The antibody covers a surface of the archaeal signal recognition particle 19 kDa protein made of helices and their neighboring loops, where leucine and isoleucine side chains lie among many charged ones.

Target sequence: MRITLYSEYFNEKNSRRLGRKINQKAAKNFTNEKLESILRDLKINFSTRKGAYPRTFYNESVIYDIESEIRKSSLIKIIERRLS

Starting antibody Fv: VH: QVQLTESGPGLVAPSQSLSITCTVSGFSLTKYYVHWVRQPPGKGLEWLVVINYNGNAAYNSALKSRLSISKDNSKSQVFLKMNSLQTDDTAMYYCARLSFMDYWGQGTTLTVSS VL: DIELTQSPATLSVTPGDSVSLSCRASQSVEVELHWYQQKSHESPRLLIKYIDIRESGIPSRFSGSGSGTDFTLSINSVETEDFGMYFCQQSYSTPYTFGGGTKLEIK

Modelled complex:
């Protein structure tokens, strides 16, 4: 199963309407390094590419291309909890 | 192939200290968490401690005063130390990888007896 | 500490039966509930992680379900190699804790 995670899912400056998928408190702790650590903890193979709007629009914008059996919603919930 | 192997003293007298080593292969200690778990004979499992990839640790609070964990990344070894051993510390001691413990060692038996 | 209560303590079945093993948490562990099998004189073996994610190499007759505080391991058509102890474990809050186990035995 393929999952795409967008760093805007975790950006504290985004509203939920603009794509944030976790609560704002957790989003304040987000870094790409922490996300990658979480993915490794889950044994998730992934690759990265730059987002459609590079650094100037979505500061630190990254797209994670994931091959995993985990559901996207379960992965996001795990990410949200671990960032808190 | 991922492998974890525990080694320890086997028999220790009460009040002494335990030192056990987990030697790992097939993965890097700079990328994975390692946990210690024990199991008294015929009983359930008790989580002891975790060491993360950067060397920080979280301890079972009931045992924290007696436990310390460290590692040597270049030797692929994790070290568990337990002080003030008593007979109820007698158990099989396992190291395991990740919070959902996808790989376990075969275990090493510790007997605490006079 | 989060207590995990497994029931029944023992489950006696004939090969080919389908069974469900219960694990209940004293407070929510959200999705961080994992299942292990332990045969006599062996290390535990991961079956299911994060409620319902089967570990690689585990037969498809094993499945998990539940949410929050109430979790189930299901074994569809038990085989003779399935007899042994089964434990649940939470990784939501330190100290991580294990259930007391369910013994699956031949009738």
């Amino acid at each position: 199963m393929r999952i795409t995670l967008y760093s805007e899912y975790f950006n504290e400056k985004n509203s939920r309407r603009l794509g944030r998928k976790i609560n704002q408190k957790a989003a304040k702790n987000f870094t790409n390094e922490k996300l990658e650590s979480i993915l490794r903890d889950l044994k998730i193979n992934f690759s990265t590419r730059k987002g459609a709007y590079p650094r100037t629009f979505y500061n630190e914008s990254v797209i994670y291309d994931i091959e995993s059996e985990i559901r996207k919603s379960s992965l996001i919930k795990i990410i949200e909890r671990r960032l808190s | 192939q991922v492998q974890l192997t525990e080694s320890g003293p086997g028999l220790v007298a009460p009040s002494q200290s335990l030192s056990i080593t987990c030697t790992v292969s097939g993965f890097s200690l700079t990328k994975y968490y390692v946990h210690w778990v024990r199991q008294p004979p015929g009983k359930g499992l008790e989580w002891l401690v975790v060491i993360n990839y950067n060397g920080n640790a979280a301890y079972n609070s009931a045992l924290k005063s007696r436990l310390s964990i460290s590692k040597d990344n270049s030797k692929s070894q994790v070290f568990l130390k337990m002080n003030s051993l008593q007979t109820d510390d007698t158990a099989m001691y396992y190291c395991a990888r990740l919070s959902f413990m996808d790989y376990w060692g075969q275990g090493t038996t510790l007997t605490v007896s006079s | 500490d989060i207590e995990l209560t497994q029931s029944p303590a023992t489950l006696s079945v004939t090969p080919g039966d389908s069974v469900s093993l219960s694990c209940r948490a004293s407070q929510s562990v959200e999705v961080e509930l994992h299942w292990y099998q332990q045969k006599s004189h062996e290390s535990p073996r991961l079956l299911i992680k994060y409620i319902d994610i089967r570990e690689s190499g585990i037969p498809s007759r094993f499945s998990g379900s539940g949410s929050g505080t109430d979790f189930t391991l299901s074994i569809n058509s038990v085989e003779t190699e399935d007899f042994g102890m089964y434990f649940c474990q939470q990784s939501y809050s330190t100290p991580y804790t294990f259930g007391g186990g369910t013994k699956l035995e031949i009738k």

The prefixes H: and L: mark the antibody's heavy and light chains, and residues without a prefix belong to the target. Numbering is sequential along each chain and follows no antibody scheme. Every structure here, and every gain, loss or lack of change in binding, is estimated by computation and has not been measured. Each variant is made from and compared with the parent sequence, the best design up to that point.

The first variant combines H:S99I and H:F100V in CDR-H3. H:Ser99 has no stable contact with the target, while H:Phe100 rests against Leu42 and Lys43. The pair is predicted to strengthen binding greatly, and both mutations are carried forward. H:Ile99 lies against Asp41 and Leu42, and its backbone hydrogen-bonds to Asp41, while H:Val100 touches only Lys43. The antibody shifts, bringing CDR-H1 onto Ser37 and Arg40 and taking L:Val31 and L:Tyr50 off Ile78. Redistributing bulk in the loop may let it sit closer to the helix end, though this variant cannot credit either mutation alone.

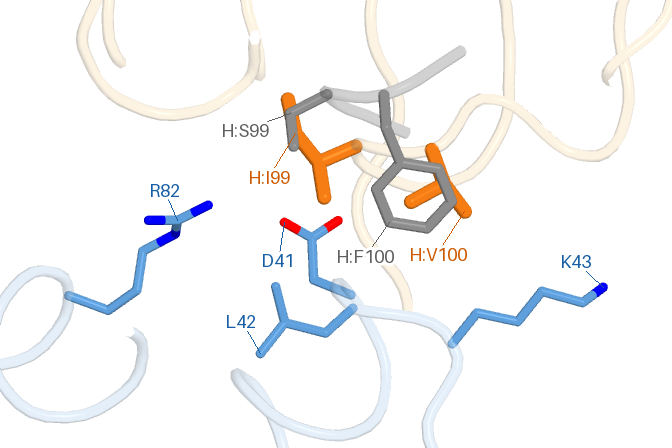
H:S99I and H:F100V, with old side chains in gray, new ones in orange, and target residues Asp41, Leu42, Lys43 and Arg82 in blue. Each close-up shows one of several predicted models, with close polar atoms joined by dashes; the text counts only contacts that most of the models share.

L:E32D shortens a CDR-L1 glutamate that touches Ile78 and forms salt bridges with Arg81 and Arg82. The variant is predicted to bind far worse and is set aside. Aspartate retains only the Arg81 bridge, and the backbone hydrogen bond from L:Ser91 to Arg82 also disappears. The charge is the same, so the likely problem is reach: with one methylene fewer, the acid no longer serves both arginines.

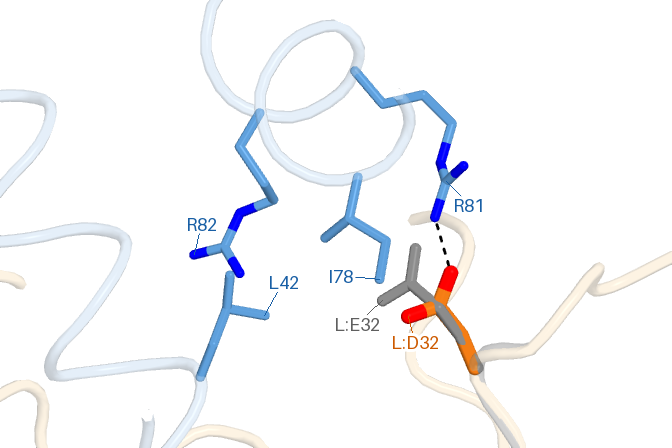
L:E32D beside Ile78, Arg81 and Arg82.

In CDR-H3, H:L98K puts lysine in place of a leucine lying against Asp41 and Lys43. This is predicted to weaken binding sharply, so leucine stays. The variant has no reliable modelled pose from which to read contacts. One plausible cause is repulsion from Lys43, which already has the positive H:Arg97 and L:Lys49 nearby.

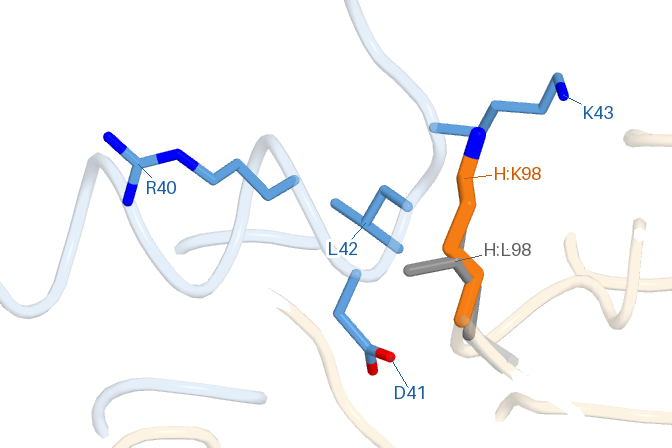
H:L98K laid onto the parent's pose, with Arg40, Asp41, Leu42 and Lys43.

H:K31T replaces a CDR-H1 lysine that leans on Arg40 despite their like charges. The variant is predicted to bind worse and is dropped. Threonine still touches Arg40 and removes the charge conflict, but neighboring H:Tyr32 loses its contact with that arginine. The packing that the long lysine supports may be worth more than the repulsion costs.

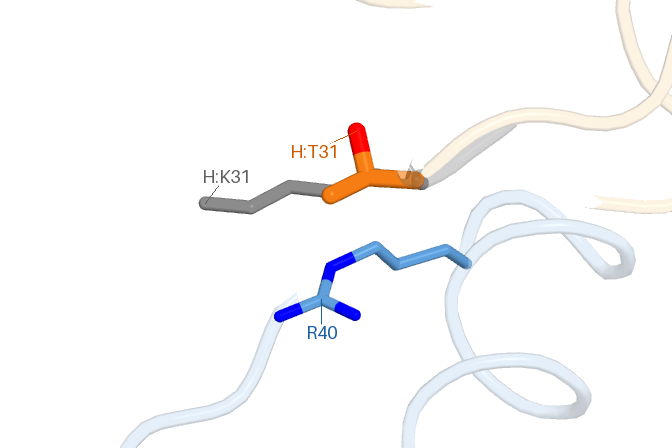
H:K31T next to Arg40.

L:I53V trims one carbon from a CDR-L2 isoleucine in contact with Glu69, in a target loop. The mutation is predicted to strengthen binding and joins the parent sequence. Valine keeps the Glu69 contact, while L:Glu55 stops packing against Lys43. A smaller nonpolar group may fit more easily at this charged spot, but the contacts do not explain the gain.

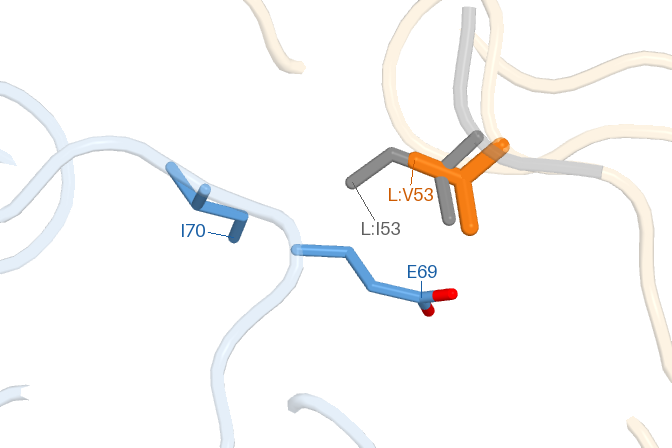
L:I53V with Glu69 and Ile70.

L:E32D is now made in the parent sequence carrying L:Val53, where the glutamate again touches Ile78 and pairs with Arg81 and Arg82. The variant is predicted to bind worse, and glutamate is retained. This time aspartate preserves the Ile78 contact as well as the Arg81 bridge, yet Arg82 again loses both its salt bridge and its hydrogen bond to L:Ser91. These shared losses point to Arg82 as the likely reason the longer acid is preferred.

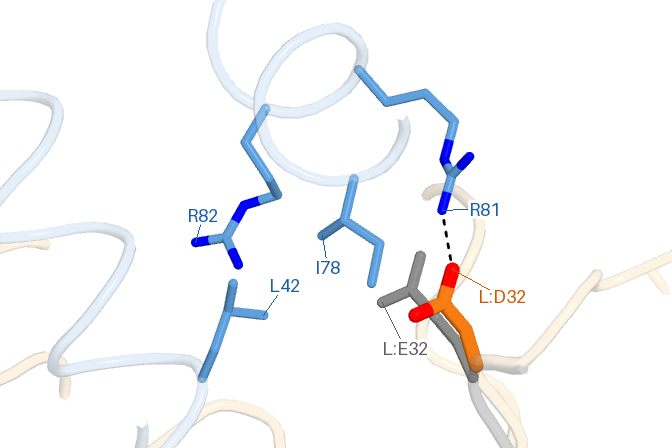
L:E32D with Leu42, Ile78, Arg81 and Arg82.

L:Y50L and L:Y96F replace two tyrosines together. In CDR-L2, L:Tyr50 sits against Leu42 and Ile70 and hydrogen-bonds to the Leu42 backbone; in CDR-L3, L:Tyr96 only grazes Arg82. The combination is predicted to weaken binding greatly, and neither mutation is kept. L:Leu50 merely brushes Leu42, Ile44, Ile70 and Ile78, and L:Phe96 has no lasting contact. Losing the broad ring and its hydrogen bond at position 50 seems the likelier cause, although the two effects are not separated.

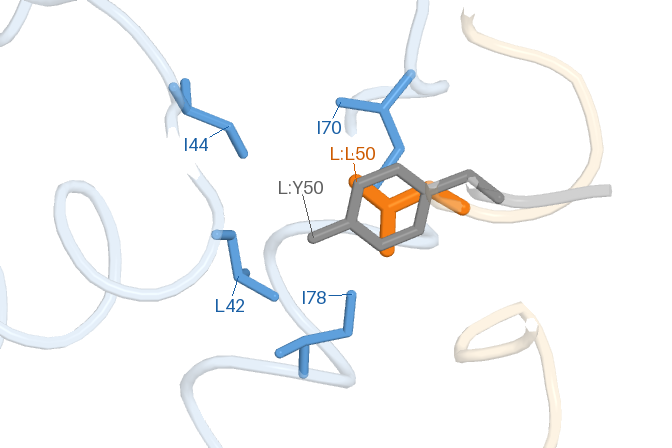
L:Y50L among Leu42, Ile44, Ile70 and Ile78.

Another pairing is H:Y32V with L:Y96D. H:Tyr32 in CDR-H1 lies against Arg40, and L:Tyr96 has its faint contact with Arg82. This variant is predicted to bind much worse and is discarded. H:Val32 just reaches Asp41, and L:Asp96 finds no steady partner. A few contacts form elsewhere, but H:Tyr33 lets go of Ser37 and H:Tyr53 leaves Glu33. A looser heavy-chain hold on this helix could be responsible, as could an unpaired charge near the interface.

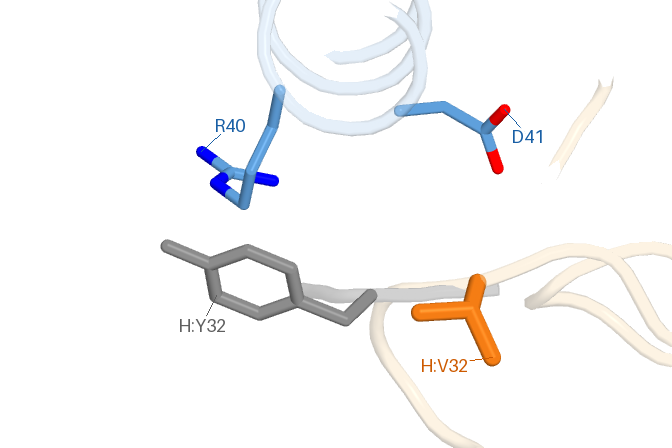
H:Y32V near Arg40 and Asp41.

H:I99L and L:E30N alter CDR-H3 and CDR-L1 at once. H:Ile99 contacts Asp41 and Leu42 and bonds to Asp41 through its backbone, while L:Glu30 forms a salt bridge with Arg81. Together the mutations are predicted to weaken binding severely, so the parent sequence stands. No dependable pose emerges. Asparagine cannot make the salt bridge, and leucine's different branching might disturb the loop, but their shares in the loss are unknown.

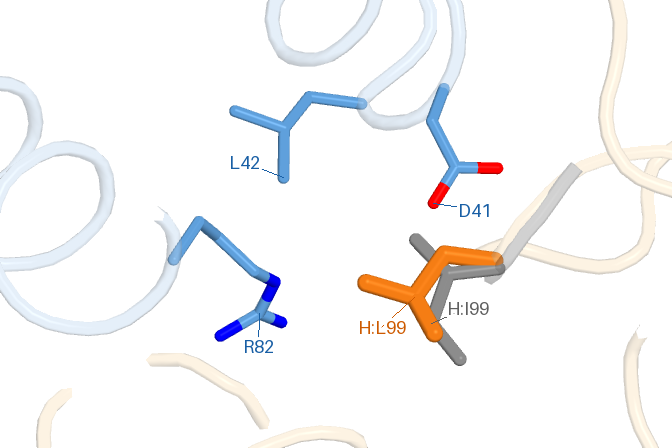
H:I99L with Asp41, Leu42 and Arg82.

H:I99S alone restores the starting serine, removing the side chain that lies against Asp41 and Leu42. Predicted binding is about the same, and isoleucine remains in the parent sequence. Serine keeps the backbone hydrogen bonds to Asp41 and adds one from its hydroxyl. The polar bond may offset the lost packing, or the backbone may simply matter more than the side chain here.

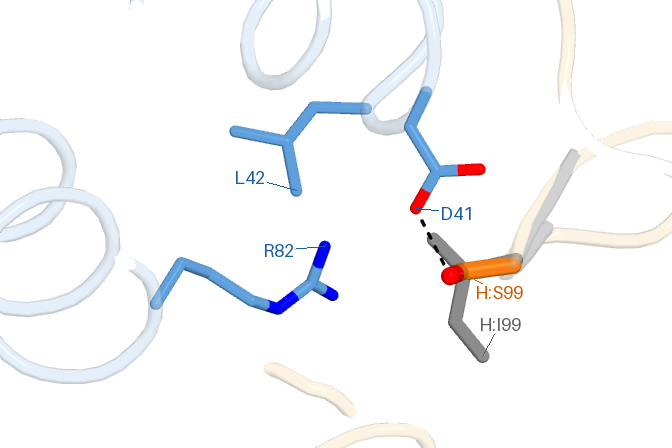
H:I99S with Asp41, Leu42 and Arg82.

L:E30V exchanges the CDR-L1 glutamate that pairs only with Arg81 for a small nonpolar residue. It is predicted to weaken binding and is not adopted. Valine makes no consistent contact with the target. New backbone hydrogen bonds, from L:Tyr92 to Arg81 and from H:Lys31 to Arg40, apparently fail to make up for the salt bridge.

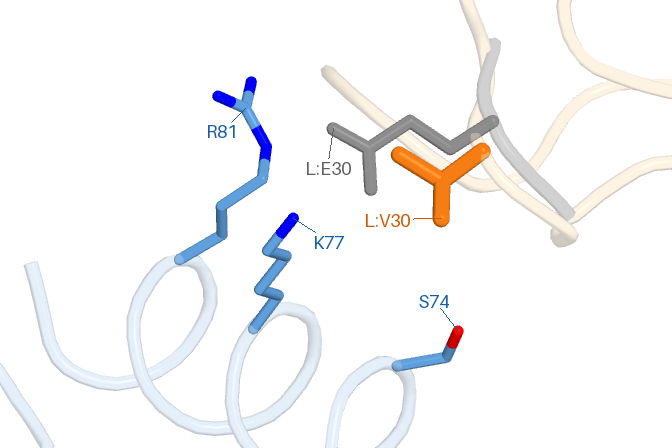
L:E30V facing Ser74, Lys77 and Arg81.

In CDR-H2, H:N52E changes an asparagine that has no steady partner on the target. The variant is predicted to bind better and becomes the parent sequence. Glutamate forms a salt bridge with Lys34, and H:His35 gains a hydrogen bond to Asp41. The extra length and negative charge probably let this position reach a helix lysine that asparagine could not engage.

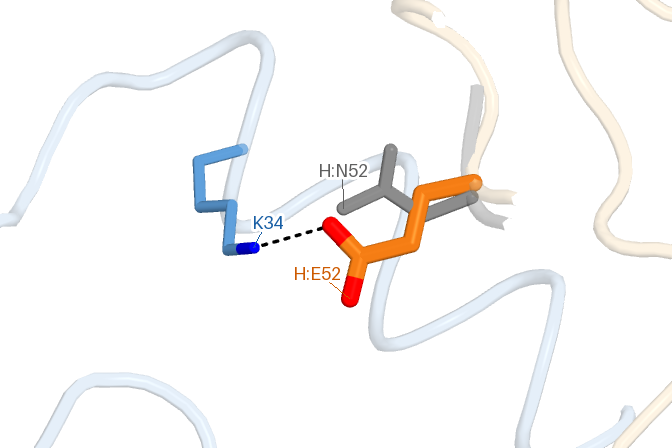
H:N52E next to Lys34.

H:L98S puts a small polar residue in place of the CDR-H3 leucine touching Asp41 and Lys43. Binding is predicted to be essentially unchanged, and leucine is kept. Serine still contacts Asp41 and hydrogen-bonds to the Arg40 backbone, while the Leu42 contact passes from H:Ile99 to H:Val100. Since serine is tolerated, the earlier lysine result more likely reflects charge or length than a need for leucine.

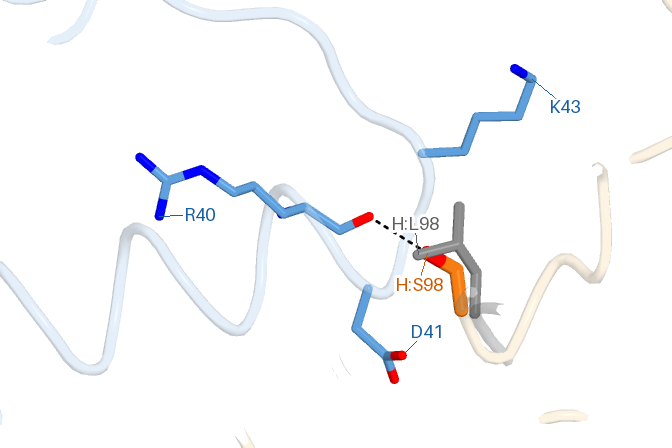
H:L98S with Arg40, Asp41 and Lys43.

L:Y50W enlarges the CDR-L2 ring that covers Leu42 and Ile70 and hydrogen-bonds to the Leu42 backbone. The variant is predicted to bind about as well as the parent sequence, which keeps tyrosine. Tryptophan loses the hydrogen bond but holds both nonpolar contacts and adds Ile78. Alongside the variant containing L:Y50L, this suggests that a broad aromatic face suits the patch, and that added packing can stand in for the bond.

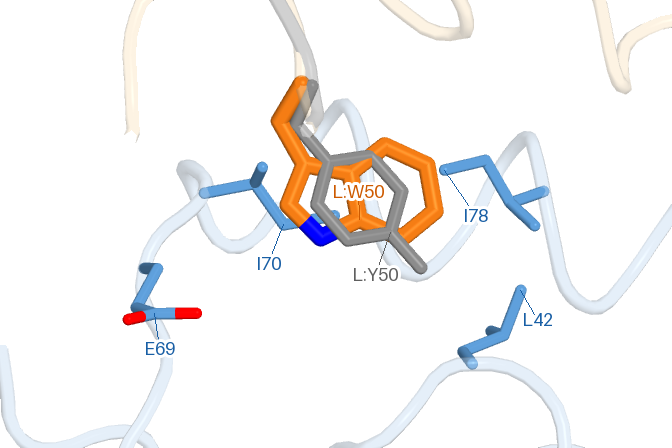
L:Y50W among Leu42, Glu69, Ile70 and Ile78.

H:I99S and H:V100F together return CDR-H3 to its starting sequence. In the parent, H:Ile99 engages Asp41 and Leu42, and H:Val100 touches Lys43. The reversal is predicted to weaken binding and is not carried forward. Phenylalanine contacts Leu42 and Lys43, and serine still bonds to Asp41, but the backbone-to-backbone hydrogen bond is gone. So are the bond from H:His35 to Asp41 and some packing against Lys34 and Lys43. Because H:I99S alone is neutral and keeps that backbone pairing, albeit in an earlier parent, the bulky phenylalanine is the likelier cause, perhaps by displacing the loop.

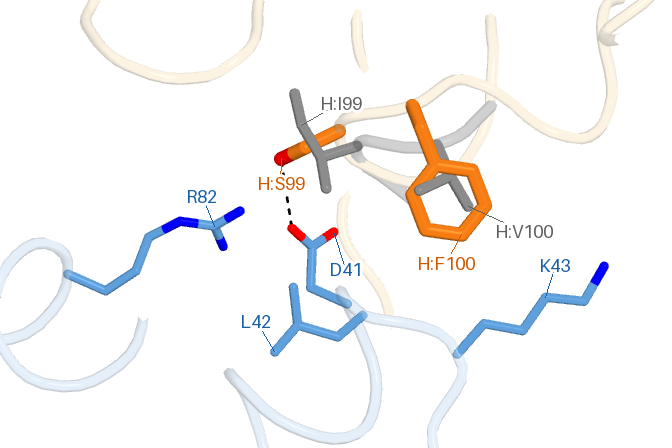
H:I99S and H:V100F with Asp41, Leu42, Lys43 and Arg82.

L:S91T adds a methyl group to the CDR-L3 serine whose backbone hydrogen-bonds to Arg82. The predicted effect on binding is neutral, and serine stays. Threonine makes the same bond, as expected for a main-chain interaction. H:His35 loses its hydrogen bond to Asp41 at no evident cost, which suggests that bond contributes little.

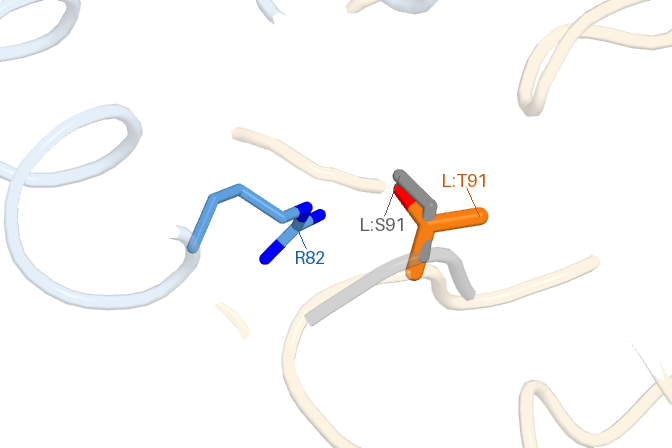
L:S91T beside Arg82.

L:Y96L removes the CDR-L3 ring that skims Arg82. Predicted binding holds level, and the mutation is not taken up. Leucine has no stable target contact, and the H:His35 bond to Asp41 is again absent. The tyrosine seems dispensable, which supports L:Y50L as the costly partner of L:Y96F, though it does not show that an aspartate here would be harmless.

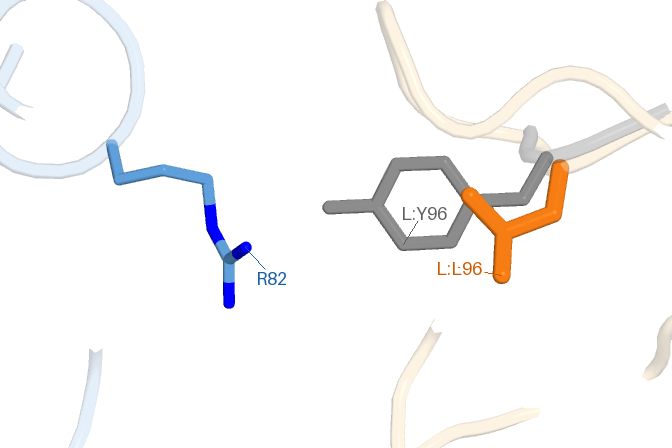
L:Y96L near Arg82.

L:S91A removes the hydroxyl from the serine that meets Arg82 through its backbone. The variant is predicted to bind much like the parent sequence, which is left as it is. Alanine preserves the hydrogen bond. With three small residues behaving alike, this position appears to contribute mainly through its main chain.

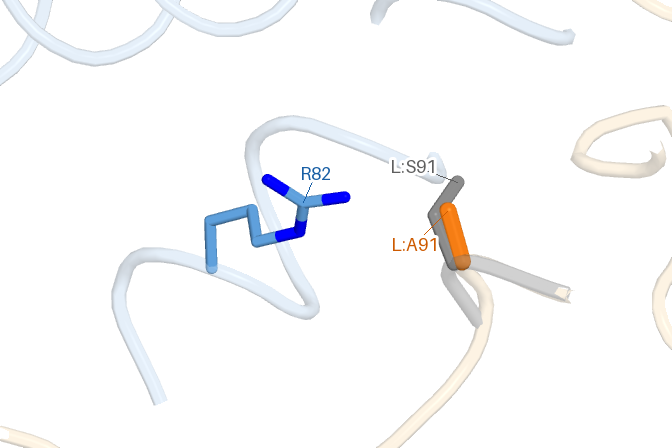
L:S91A beside Arg82.

The best design overall carries H:N52E, H:S99I, H:F100V and L:I53V. It is predicted to bind far better than the starting antibody, and its interface is modelled with confidence.

Final sequence: VH: QVQLTESGPGLVAPSQSLSITCTVSGFSLTKYYVHWVRQPPGKGLEWLVVIEYNGNAAYNSALKSRLSISKDNSKSQVFLKMNSLQTDDTAMYYCARLIVMDYWGQGTTLTVSS VL: DIELTQSPATLSVTPGDSVSLSCRASQSVEVELHWYQQKSHESPRLLIKYIDVRESGIPSRFSGSGSGTDFTLSINSVETEDFGMYFCQQSYSTPYTFGGGTKLEIK

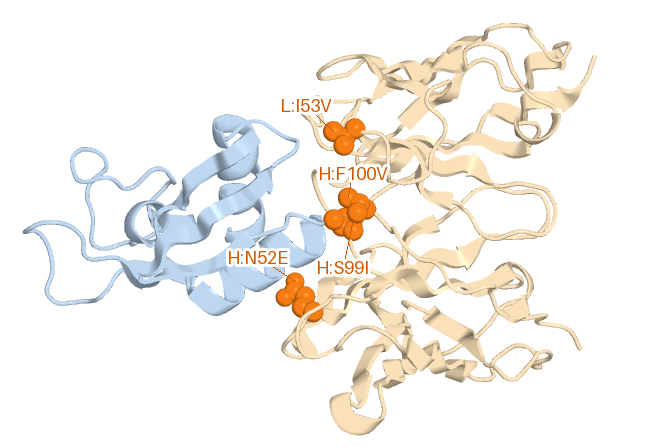
The final complex, with the target in pale blue, the antibody in pale orange, and side chains that differ from the start as orange spheres.

Against this target, the predictions favor acidic side chains that reach its basic residues: L:Glu30 for Arg81, L:Glu32 for both Arg81 and Arg82, and H:Glu52 for Lys34. H:Asp102 and L:Glu55 also pair with Lys43, although no variant tests them. The nonpolar patch around Leu42 and Ile70 suits tyrosine or tryptophan at L:50, and valine is preferred to isoleucine at L:53, beside Glu69. In CDR-H3, the favored arrangement bonds the backbone of H:99, whether isoleucine or serine, to Asp41, with a compact valine at H:100. H:Lys31 and the tyrosines at H:32, H:33 and H:53 cover the helix from Glu33 to Asp41. There is latitude for serine at H:98, alanine or threonine at L:91, and leucine at L:96.

The predictions argue against shortening L:Glu32, removing the charge of L:Glu30, placing lysine at H:98 near Lys43, or replacing H:Lys31 with threonine. With less certainty, because the evidence comes from paired mutations, they also disfavor phenylalanine at H:100 and aliphatic replacements for the rings at L:50 and H:32.